Mutating a nanobody against an ABC transporter ATPase

The target is an ABC transporter ATPase from Flavobacteriia, or possibly one domain of it: MNSQYSNTSPNLPPDSKIWIFQSTRNFNEEEITEIEQKLDSFMREWNAHGTALTGTYAIPYDRFIVVAVDENKAMASGCSIDSMTRQIKLLEEKYNFGLLNRMLVSYKIDEEIITIPLSEFKQKVKANQIPDEASVFHNGITKLSDFEESWESPLHESWVKHLLQVGLN

The starting binder is a nanobody of 118 residues: QVQLQESGGGLVQAGGSLRLSCTTSGFTSELDSVSWFRQAPGEEREFVGRIYIGSGGTRYADSVKGRFTISRDNAKNTFYLQMNSLKTEDTAVYYCAAQELKTFDWYWGQGTQVTVSS

Computed backbone of the complex, before any changes:
Amino acid sequence: MNSQYSNTSPNLPPDSKIWIFQSTRNFNEEEITEIEQKLDSFMREWNAHGTALTGTYAIPYDRFIVVAVDENKAMASGCSIDSMTRQIKLLEEKYNFGLLNRMLVSYKIDEEIITIPLSEFKQKVKANQIPDEASVFHNGITKLSDFEESWESPLHESWVKHLLQVGLN
Amino acid sequence: QVQLQESGGGLVQAGGSLRLSCTTSGFTSELDSVSWFRQAPGEEREFVGRIYIGSGGTRYADSVKGRFTISRDNAKNTFYLQMNSLKTEDTAVYYCAAQELKTFDWYWGQGTQVTVSS
């Protein structure tokens, strides 16, 4: 990879592949600095079978790390994905953000993002303790177009609707 | 049409101050961040600083930390780079850049010249 992802990156197509990693807390200034320095360095060298990958990253709300790659030019390999995951793991080992914990759910109320265990979230939803105006994050999406459309969704229009089937089927 | 327009560059003596502006328009979704970069003749473009729109958090290159401050005008989609204690090494063309939150697209201004004389 070259400097393109920091200031000259081509706009990525809607079918670009993405990975979303969430933190249990907002990143502070020093943490953002380190995250960006490490990811900038990684993006410059990220490749599959010697071919540079066309990728970028973003840090939405100072709380998520999103990595995207345009696979129309060169597809990420298993080794390429492993190297990306290793960068996330190093940040996780240093800061304990929860970036690799799949049992956490984030939702947003009045611009505040709250992250709790999935089991606790299910209990609050069934007890009607999450405001109707909340937005829920869907970090399992894999395409940039889905990130634009449905990464944040109102509670009742999200993946959560299956948890609400008793009263909300 | 997405546009970024820098202004406020000029000639200033070492030790002086200057404030650059970056006015943004035409974005279809919220910005994730606005950044300042600079490029001196014959050198690669280098990062100066960034403000994250959601949190208001800022990040600065080591070479400018403590001397430069990024801020935002809440009413105008305008971002400022306040440059204090300027050094001759700060002479460069300064660019603002924005990344849209939902598309990851980067957009760049055309640059404004800052010249610091000794």
């Amino acid at each position: 990879m070259n400097s393109q992802y920091s200031n000259t990156s081509p706009n990525l197509p809607p079918d670009s592949k993405i990975w979303i990693f969430q933190s249990t807390r907002n990143f502070n200034e020093e943490e953002i600095t380190e995250i960006e320095q490490k990811l900038d360095s990684f993006m410059r060298e990220w490749n599959a079978h010697g071919t540079a990958l066309t990728g970028t990253y973003a840090i939405p709300y100072d709380r998520f790390i999103v990595v995207a790659v345009d696979e129309n030019k060169a597809m990420a390999s298993g080794c390429s994905i492993d190297s990306m995951t290793r960068q996330i793991k190093l940040l996780e080992e240093k800061y304990n953000f929860g970036l690799l914990n799949r049992m956490l759910v984030s939702y947003k109320i009045d611009e505040e993002i709250i992250t709790i265990p999935l089991s606790e979230f299910k209990q609050k939803v069934k007890a009607n303790q999450i405001p109707d105006e909340a937005s829920v994050f869907h970090n399992g999406i894999t395409k940039l177009s889905d990130f634009e459309e449905s990464w944040e969704s109102p509670l009742h229009e999200s993946w959560v609707k299956h948890l609400l089937q008793v009263g909300l089927n | 049409q997405v546009q970024l327009q820098e202004s406020g560059g000029g000639l200033v003596q070492a030790g002086g101050s200057l404030r650059l502006s970056c006015t943004t328009s035409g974005f279809t979704s919220e910005l994730d961040s606005v950044s300042w970069f600079r490029q001196a003749p014959g050198e690669e473009r280098e990062f100066v600083g960034r403000i994250y729109i959601g949190s208001g958090g800022t990040r600065y290159a080591d070479s400018v930390k403590g001397r430069f401050t990024i801020s935002r005008d809440n009413a105008k989609n305008t971002f400022y780079l306040q440059m204090n204690s300027l050094k001759t090494e700060d002479t460069a063309v300064y660019y603002c850049a924005a990344q849209e939150l939902k598309t990851f697209d980067w957009y760049w201004g055309q640059g404004t010249q800052v010249t610091v004389s000794s």

The site on the target combines strand residues such as Thr56, Ala58 and Val66, helical stretches around Glu36 and Phe147, the loop from Ile59 to Asp62, and the N-terminal region. It offers both acidic and nonpolar side chains. Residues are numbered sequentially along each chain, not by an antibody scheme. Every structure and every effect on binding described here comes from computation, with no experiment behind it.

Step 1. The binder's Gln99, in CDR3, only grazes the target's Thr56, Tyr57 and Ala58. What happens with leucine in place of Gln99? Prediction: a large loss, so the starting design stays. No reliable binding pose emerges. Such light contacts do little to explain this, though the polar amide may suit its surroundings better than a hydrocarbon does.

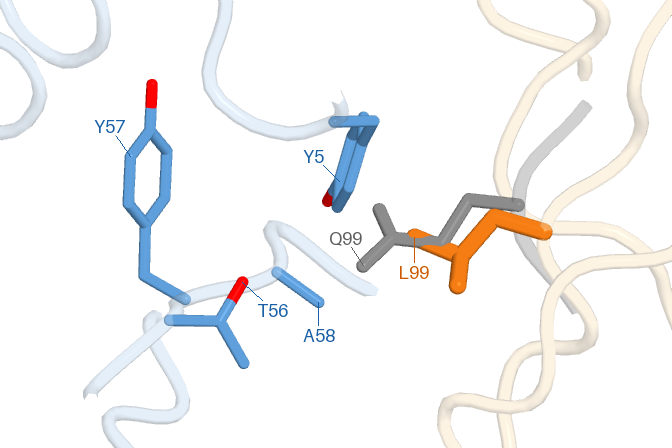
Leucine (orange) in place of Gln99 (gray), with the target's Tyr5, Thr56, Tyr57 and Ala58 in blue. Only one of the repeated predictions is pictured each time, with dashes for its possible hydrogen bonds; the discussion ignores those that don't recur across predictions.

Step 2. Phe104, also in CDR3, nestles among the target's Thr56, Ala58, Val66, Ala68, Leu144 and Phe147. How does serine in place of Phe104 fare? Prediction: it ranks far worse and is dropped. The nanobody cannot be placed with confidence, probably because a small, polar side chain is a poor match for this largely hydrophobic pocket.

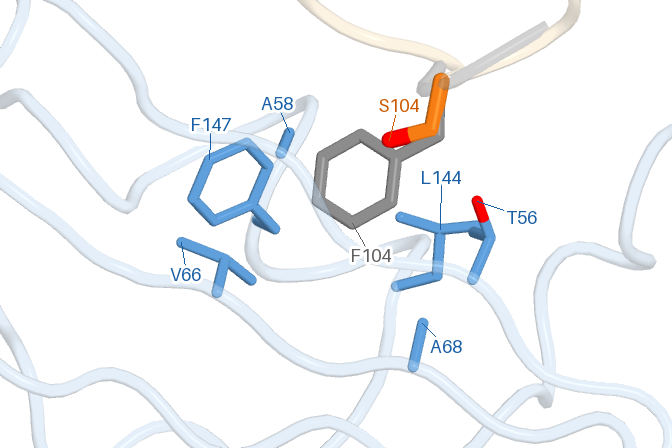
Serine in place of Phe104, overlaid on the earlier pose, with the target's Val66, Leu144 and Phe147.

Step 3. In CDR2, Arg59 lies against the target's Ile32 and Thr33 and forms a salt bridge with its Glu36. What follows from serine in place of Arg59? Prediction: a large loss, and arginine stays. The pose becomes uncertain. Serine is short and uncharged, so it presumably gives up both the ion pair and the packing along the helix.

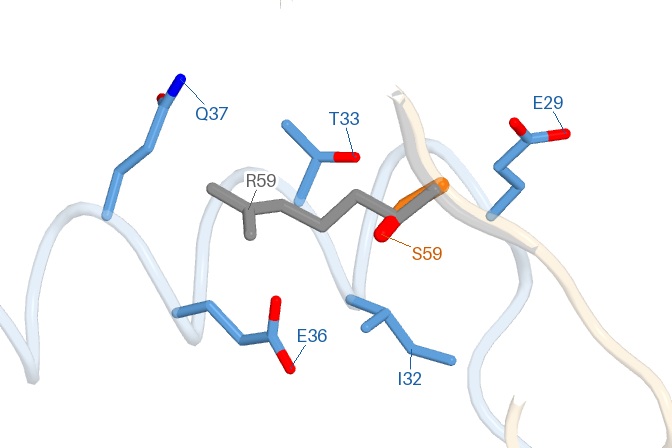
Serine in place of Arg59, overlaid on the earlier pose, with the target's Ile32, Thr33 and Glu36.

Step 4. Tyr52 of CDR2 touches the target's Ile32 and Asp62 and hydrogen-bonds to its Glu36. What should we expect of aspartate in place of Tyr52? Prediction: the variant ranks far worse and is set aside. No convincing complex is modelled. A likely reason is that aspartate cannot donate that hydrogen bond and brings negative charge to an already acidic patch.

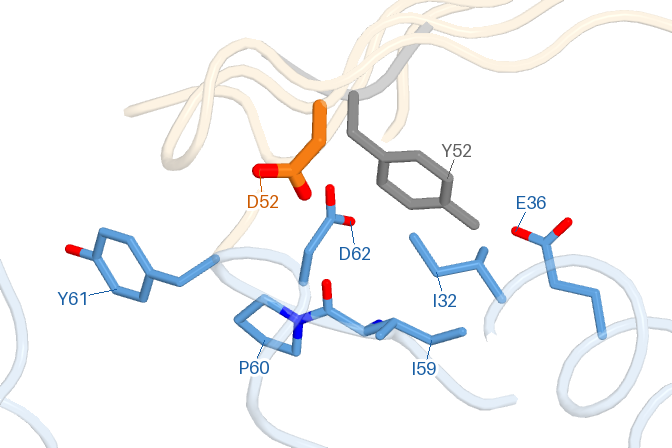
Aspartate in place of Tyr52, with the target's Ile32, Glu36, Ile59 and Asp62.

Step 5. Ser55, in the same binder loop, rests against the target's Asp62 and hydrogen-bonds to it. Does arginine in place of Ser55 help or hurt? Prediction: the loss is large, so serine remains. There is no trustworthy pose to inspect. Opposite charges can attract, but a spot that accommodates serine may simply lack room for arginine.

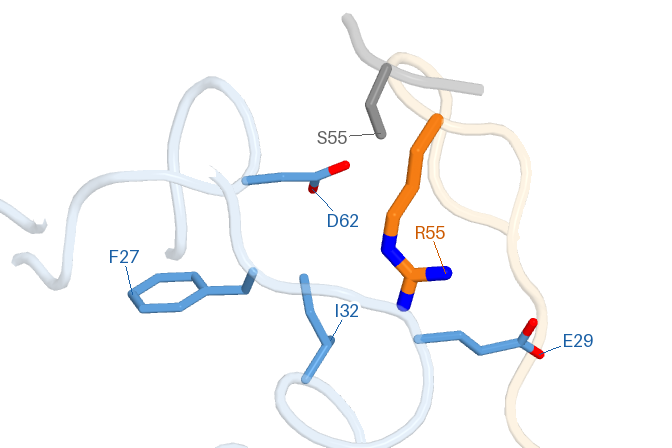
Arginine in place of Ser55, with the target's Phe27, Glu29, Ile32 and Asp62.

Step 6. Back in CDR3, Gln99 skims the target strand from Thr56 to Ala58. What about tryptophan in place of Gln99? Prediction: it ranks far worse, and the start is still the best design so far. With no dependable pose, the cause is unclear, but tryptophan, like leucine, replaces a flexible amide with something bulkier and more hydrophobic.

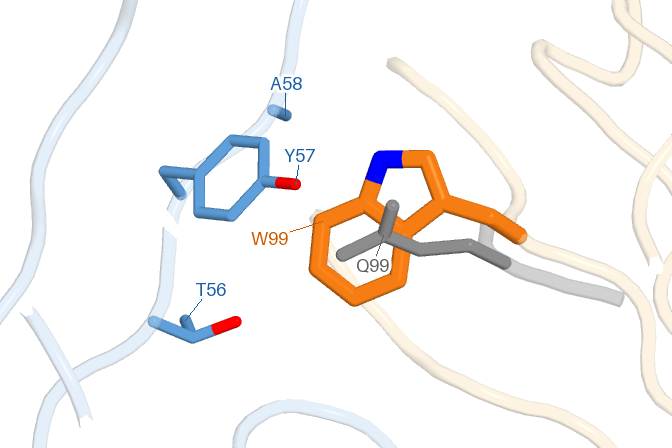
Tryptophan in place of Gln99, with the target's Thr56, Tyr57 and Ala58.

Step 7. Gly57 of CDR2 makes only glancing contact with the target's Asp62. How does isoleucine in place of Gly57 compare? Prediction: a gain, and this becomes the best design so far. The new side chain meets the target's Asn28 and Glu29, while the binder's framework Trp108 picks up the target's Thr8. Isoleucine probably helps by covering surface that glycine, with no side chain, leaves open.

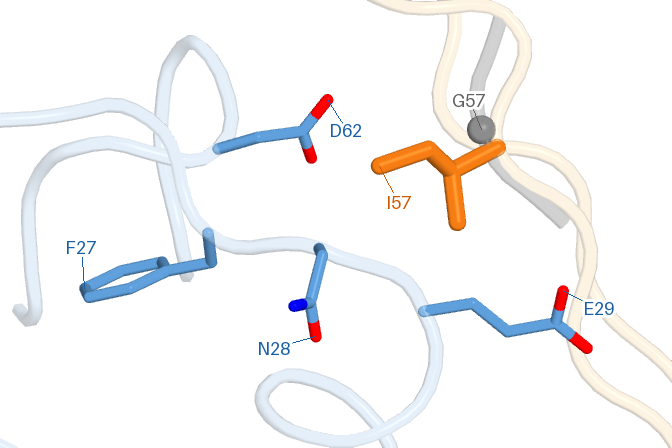
Isoleucine in place of Gly57, with the target's Phe27, Asn28, Glu29 and Asp62.

Step 8. In the binder carrying Ile57, Gln99 still just brushes the target's Thr56, Tyr57 and Ala58. What does leucine in place of Gln99 do on this background? Prediction: it ranks worse and is not kept. Leucine grazes only the target's Tyr57 and Ala58, and the binder's Tyr52 and Trp108 lose their packing against the target's Asp62 and Thr8, respectively. Glutamine may therefore help to seat the wider interface.

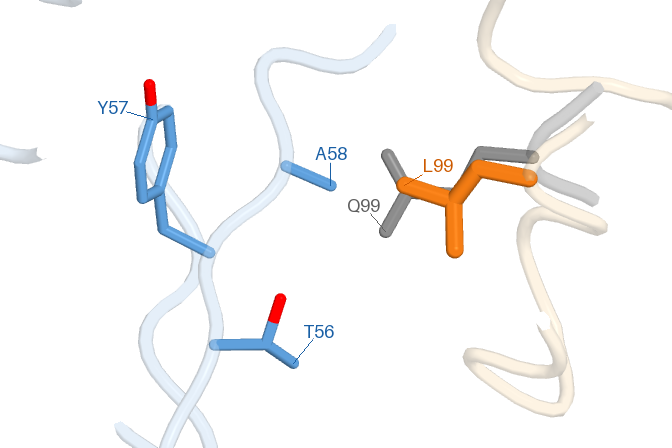
Leucine in place of Gln99, with the target's Thr56, Tyr57 and Ala58.

Step 9. The binder's Tyr52 now contacts the target's Ile32, Ile59 and Asp62, and keeps its hydrogen bond to the target's Glu36. Where does leucine in place of Tyr52 rank? Prediction: far worse, leaving the best design so far unchanged. No clear binding arrangement appears. Leucine might suit the nearby isoleucines, but it offers the acidic groups no partner, which seems to matter more.

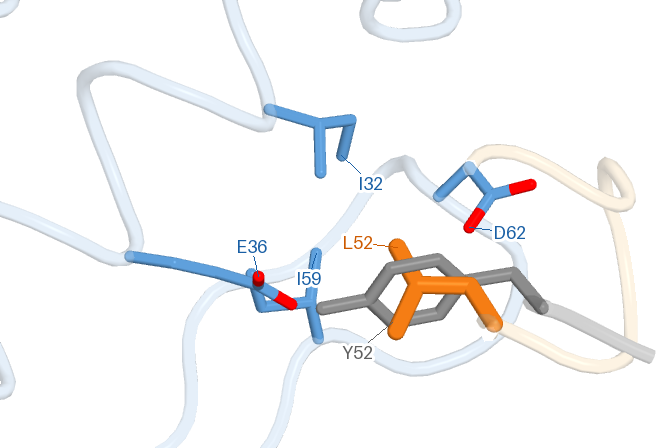
Leucine in place of Tyr52, with the target's Ile32, Glu36, Ile59 and Asp62.

Step 10. The same tyrosine sits among the target's Ile32, Glu36, Ile59 and Asp62. What comes of arginine in place of Tyr52? Prediction: the design ranks better, and Arg52 is carried forward with Ile57. Arginine retains the packing against both target isoleucines, forms salt bridges with Glu36 and Asp62, and hydrogen-bonds to the backbone of Ile59. This match of reach and charge apparently outweighs the packing that the binder's Ser55, Lys102 and Trp108 lose with the target's Asp62, Glu152 and Thr8, respectively.

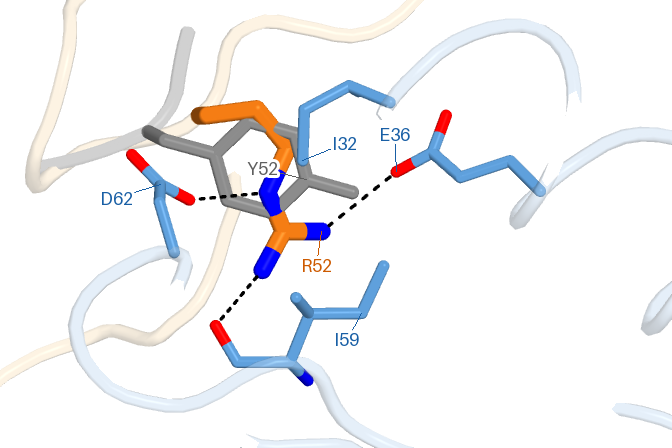
Arginine in place of Tyr52, with the target's Ile32, Glu36, Ile59 and Asp62.

Step 11. Lys102 of CDR3 now leans on the target's Glu148. What is the effect of histidine in place of Lys102? Prediction: essentially no change, so lysine stays. Histidine lies against the target's Trp151 and hydrogen-bonds to its Glu152, which looks like an even trade for the old contact.

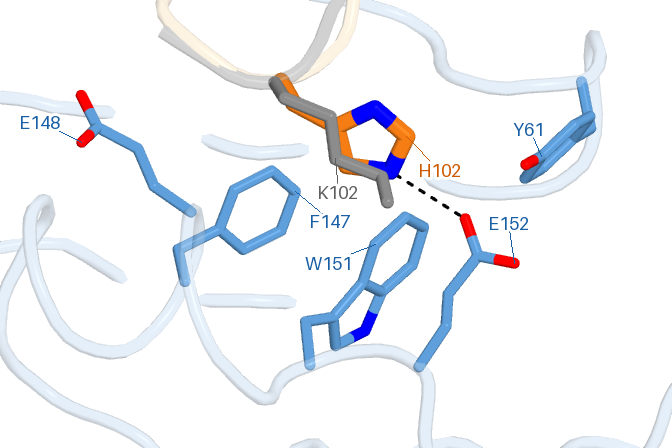
Histidine in place of Lys102, with the target's Glu148, Trp151 and Glu152.

Step 12. With that lysine still against the target's Glu148, how does isoleucine in place of Lys102 fare? Prediction: a loss, and the mutation is discarded. Isoleucine touches the same glutamate, so the contacts do not explain the difference. Perhaps this acidic neighbourhood prefers a polar side chain, which lysine and histidine both supply.

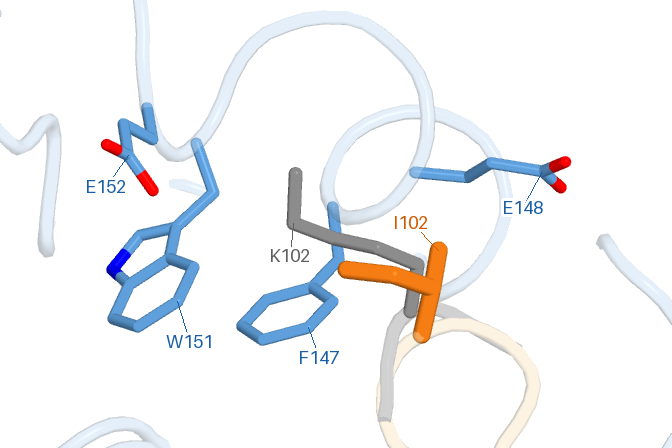
Isoleucine in place of Lys102, with the target's Phe147, Glu148, Trp151 and Glu152.

Step 13. The binder's Arg52 pairs with the target's Glu36 and Asp62 and contacts its Ile32 and Ile59. What happens with asparagine in place of Arg52? Prediction: it ranks far worse, and arginine is retained. Asparagine reaches only the target's Asp62, through packing and a hydrogen bond. The binder also loses hydrogen bonds from its Asp32 to the target's Ile59 backbone and from its Ser55 backbone to Asp62, plus the salt bridge from its Arg59 to the target's Asp40. Its Phe37 and Ser55 gain some packing, but asparagine seems too short, and lacks the charge, to span the acidic patch.

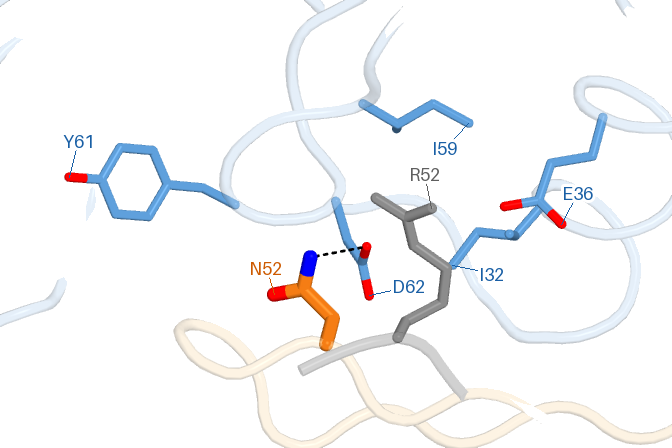
Asparagine in place of Arg52, with the target's Ile32, Glu36, Ile59 and Asp62.

Step 14. The binder's Phe104 occupies the target pocket of Thr56, Ala58, Val66, Ala68, Leu144 and Phe147. Does tyrosine in place of Phe104 help or hurt? Prediction: a large loss, so phenylalanine stays. The complex can no longer be modelled reliably. Tyrosine adds only a hydroxyl, which suggests that the pocket lacks either the space or a hydrogen-bond partner for it.

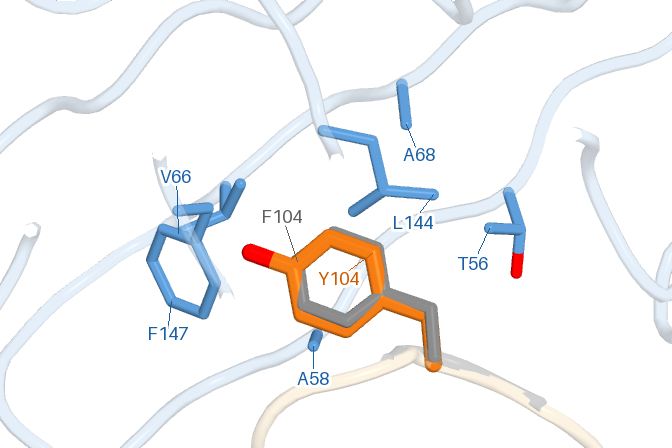
Tyrosine in place of Phe104, with the target's Val66, Ala68, Leu144 and Phe147.

Step 15. Starting from the same phenylalanine in the same pocket, what should we expect of leucine in place of Phe104? Prediction: a gain, and Leu104 joins the best design so far. Leucine touches the target's Thr56, Leu144 and Phe147 but gives up Ala58, Val66 and Ala68. Meanwhile the binder's Gln99 and Trp106 gain hydrogen bonds to the target's Thr56. A smaller side chain that is still hydrophobic may let CDR3 settle more favorably against the strand.

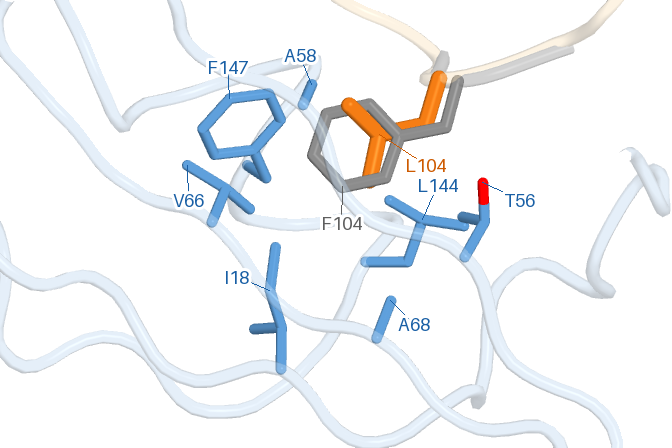
Leucine in place of Phe104, with the target's Thr56, Val66, Leu144 and Phe147.

Step 16. Leu101 of CDR3 rests on the target's Pro60 and Tyr61. How does aspartate in place of Leu101 compare? Prediction: it ranks worse, and leucine is kept. Aspartate makes only faint contact with the target's Phe147, and the binder's Lys102 loses its packing against the target's Glu148. A carboxylate is probably a poor substitute for hydrocarbon against the proline and tyrosine rings.

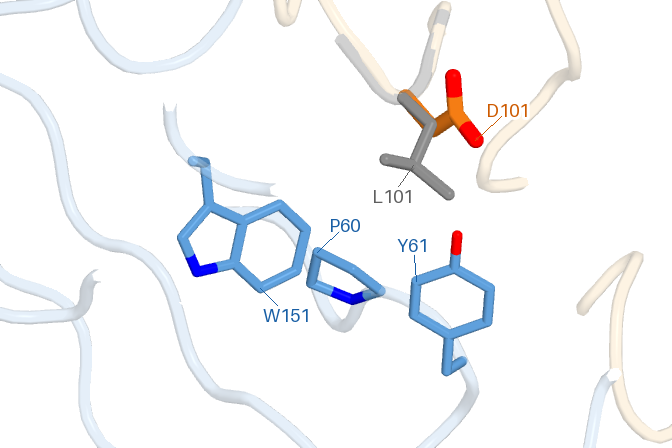
Aspartate in place of Leu101, with the target's Pro60, Tyr61 and Trp151.

The best design overall has arginine in place of Tyr52, isoleucine in place of Gly57 and leucine in place of Phe104. It ranks far better than the start, and its interface is predicted with confidence.

Its sequence is: QVQLQESGGGLVQAGGSLRLSCTTSGFTSELDSVSWFRQAPGEEREFVGRIRIGSGITRYADSVKGRFTISRDNAKNTFYLQMNSLKTEDTAVYYCAAQELKTLDWYWGQGTQVTVSS

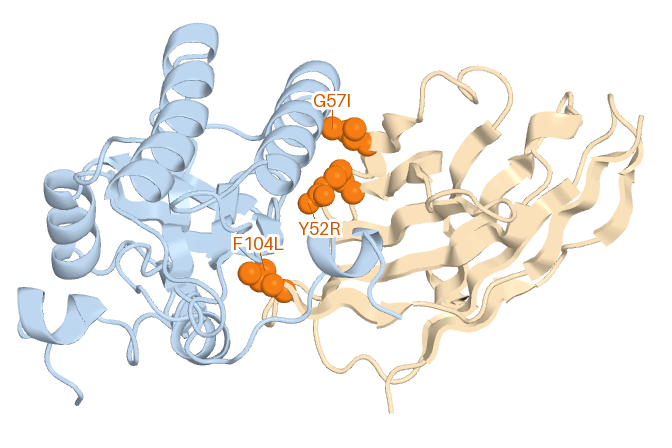
The whole final complex, with the target pale blue, the binder pale orange and the side chains that differ from the start as orange spheres.

What, then, does this target want from a binder? In CDR2, the predictions favor long, positively charged side chains: Arg52 bridges the target's Glu36 and Asp62, and Arg59 bridges its Glu36 and Asp40. The binder's Arg50 also pairs with Glu36, though no step tests it. Nearby, they favor isoleucine at binder position 57, against the target's Asn28, Glu29 and Ile32, and a small polar serine at 55.

In CDR3, the predictions favor hydrophobic residues at 101 and 104, with leucine ahead of phenylalanine at 104. Position 99 does best with glutamine, which in the final model hydrogen-bonds to the target's Thr56 and Tyr57 backbone, while 102 accepts lysine or histidine.

On the binder, they argue against aspartate, asparagine or leucine at 52, arginine at 55, serine at 59, bulky hydrophobes at 99, aspartate at 101, isoleucine at 102 and hydroxyl-bearing side chains at 104.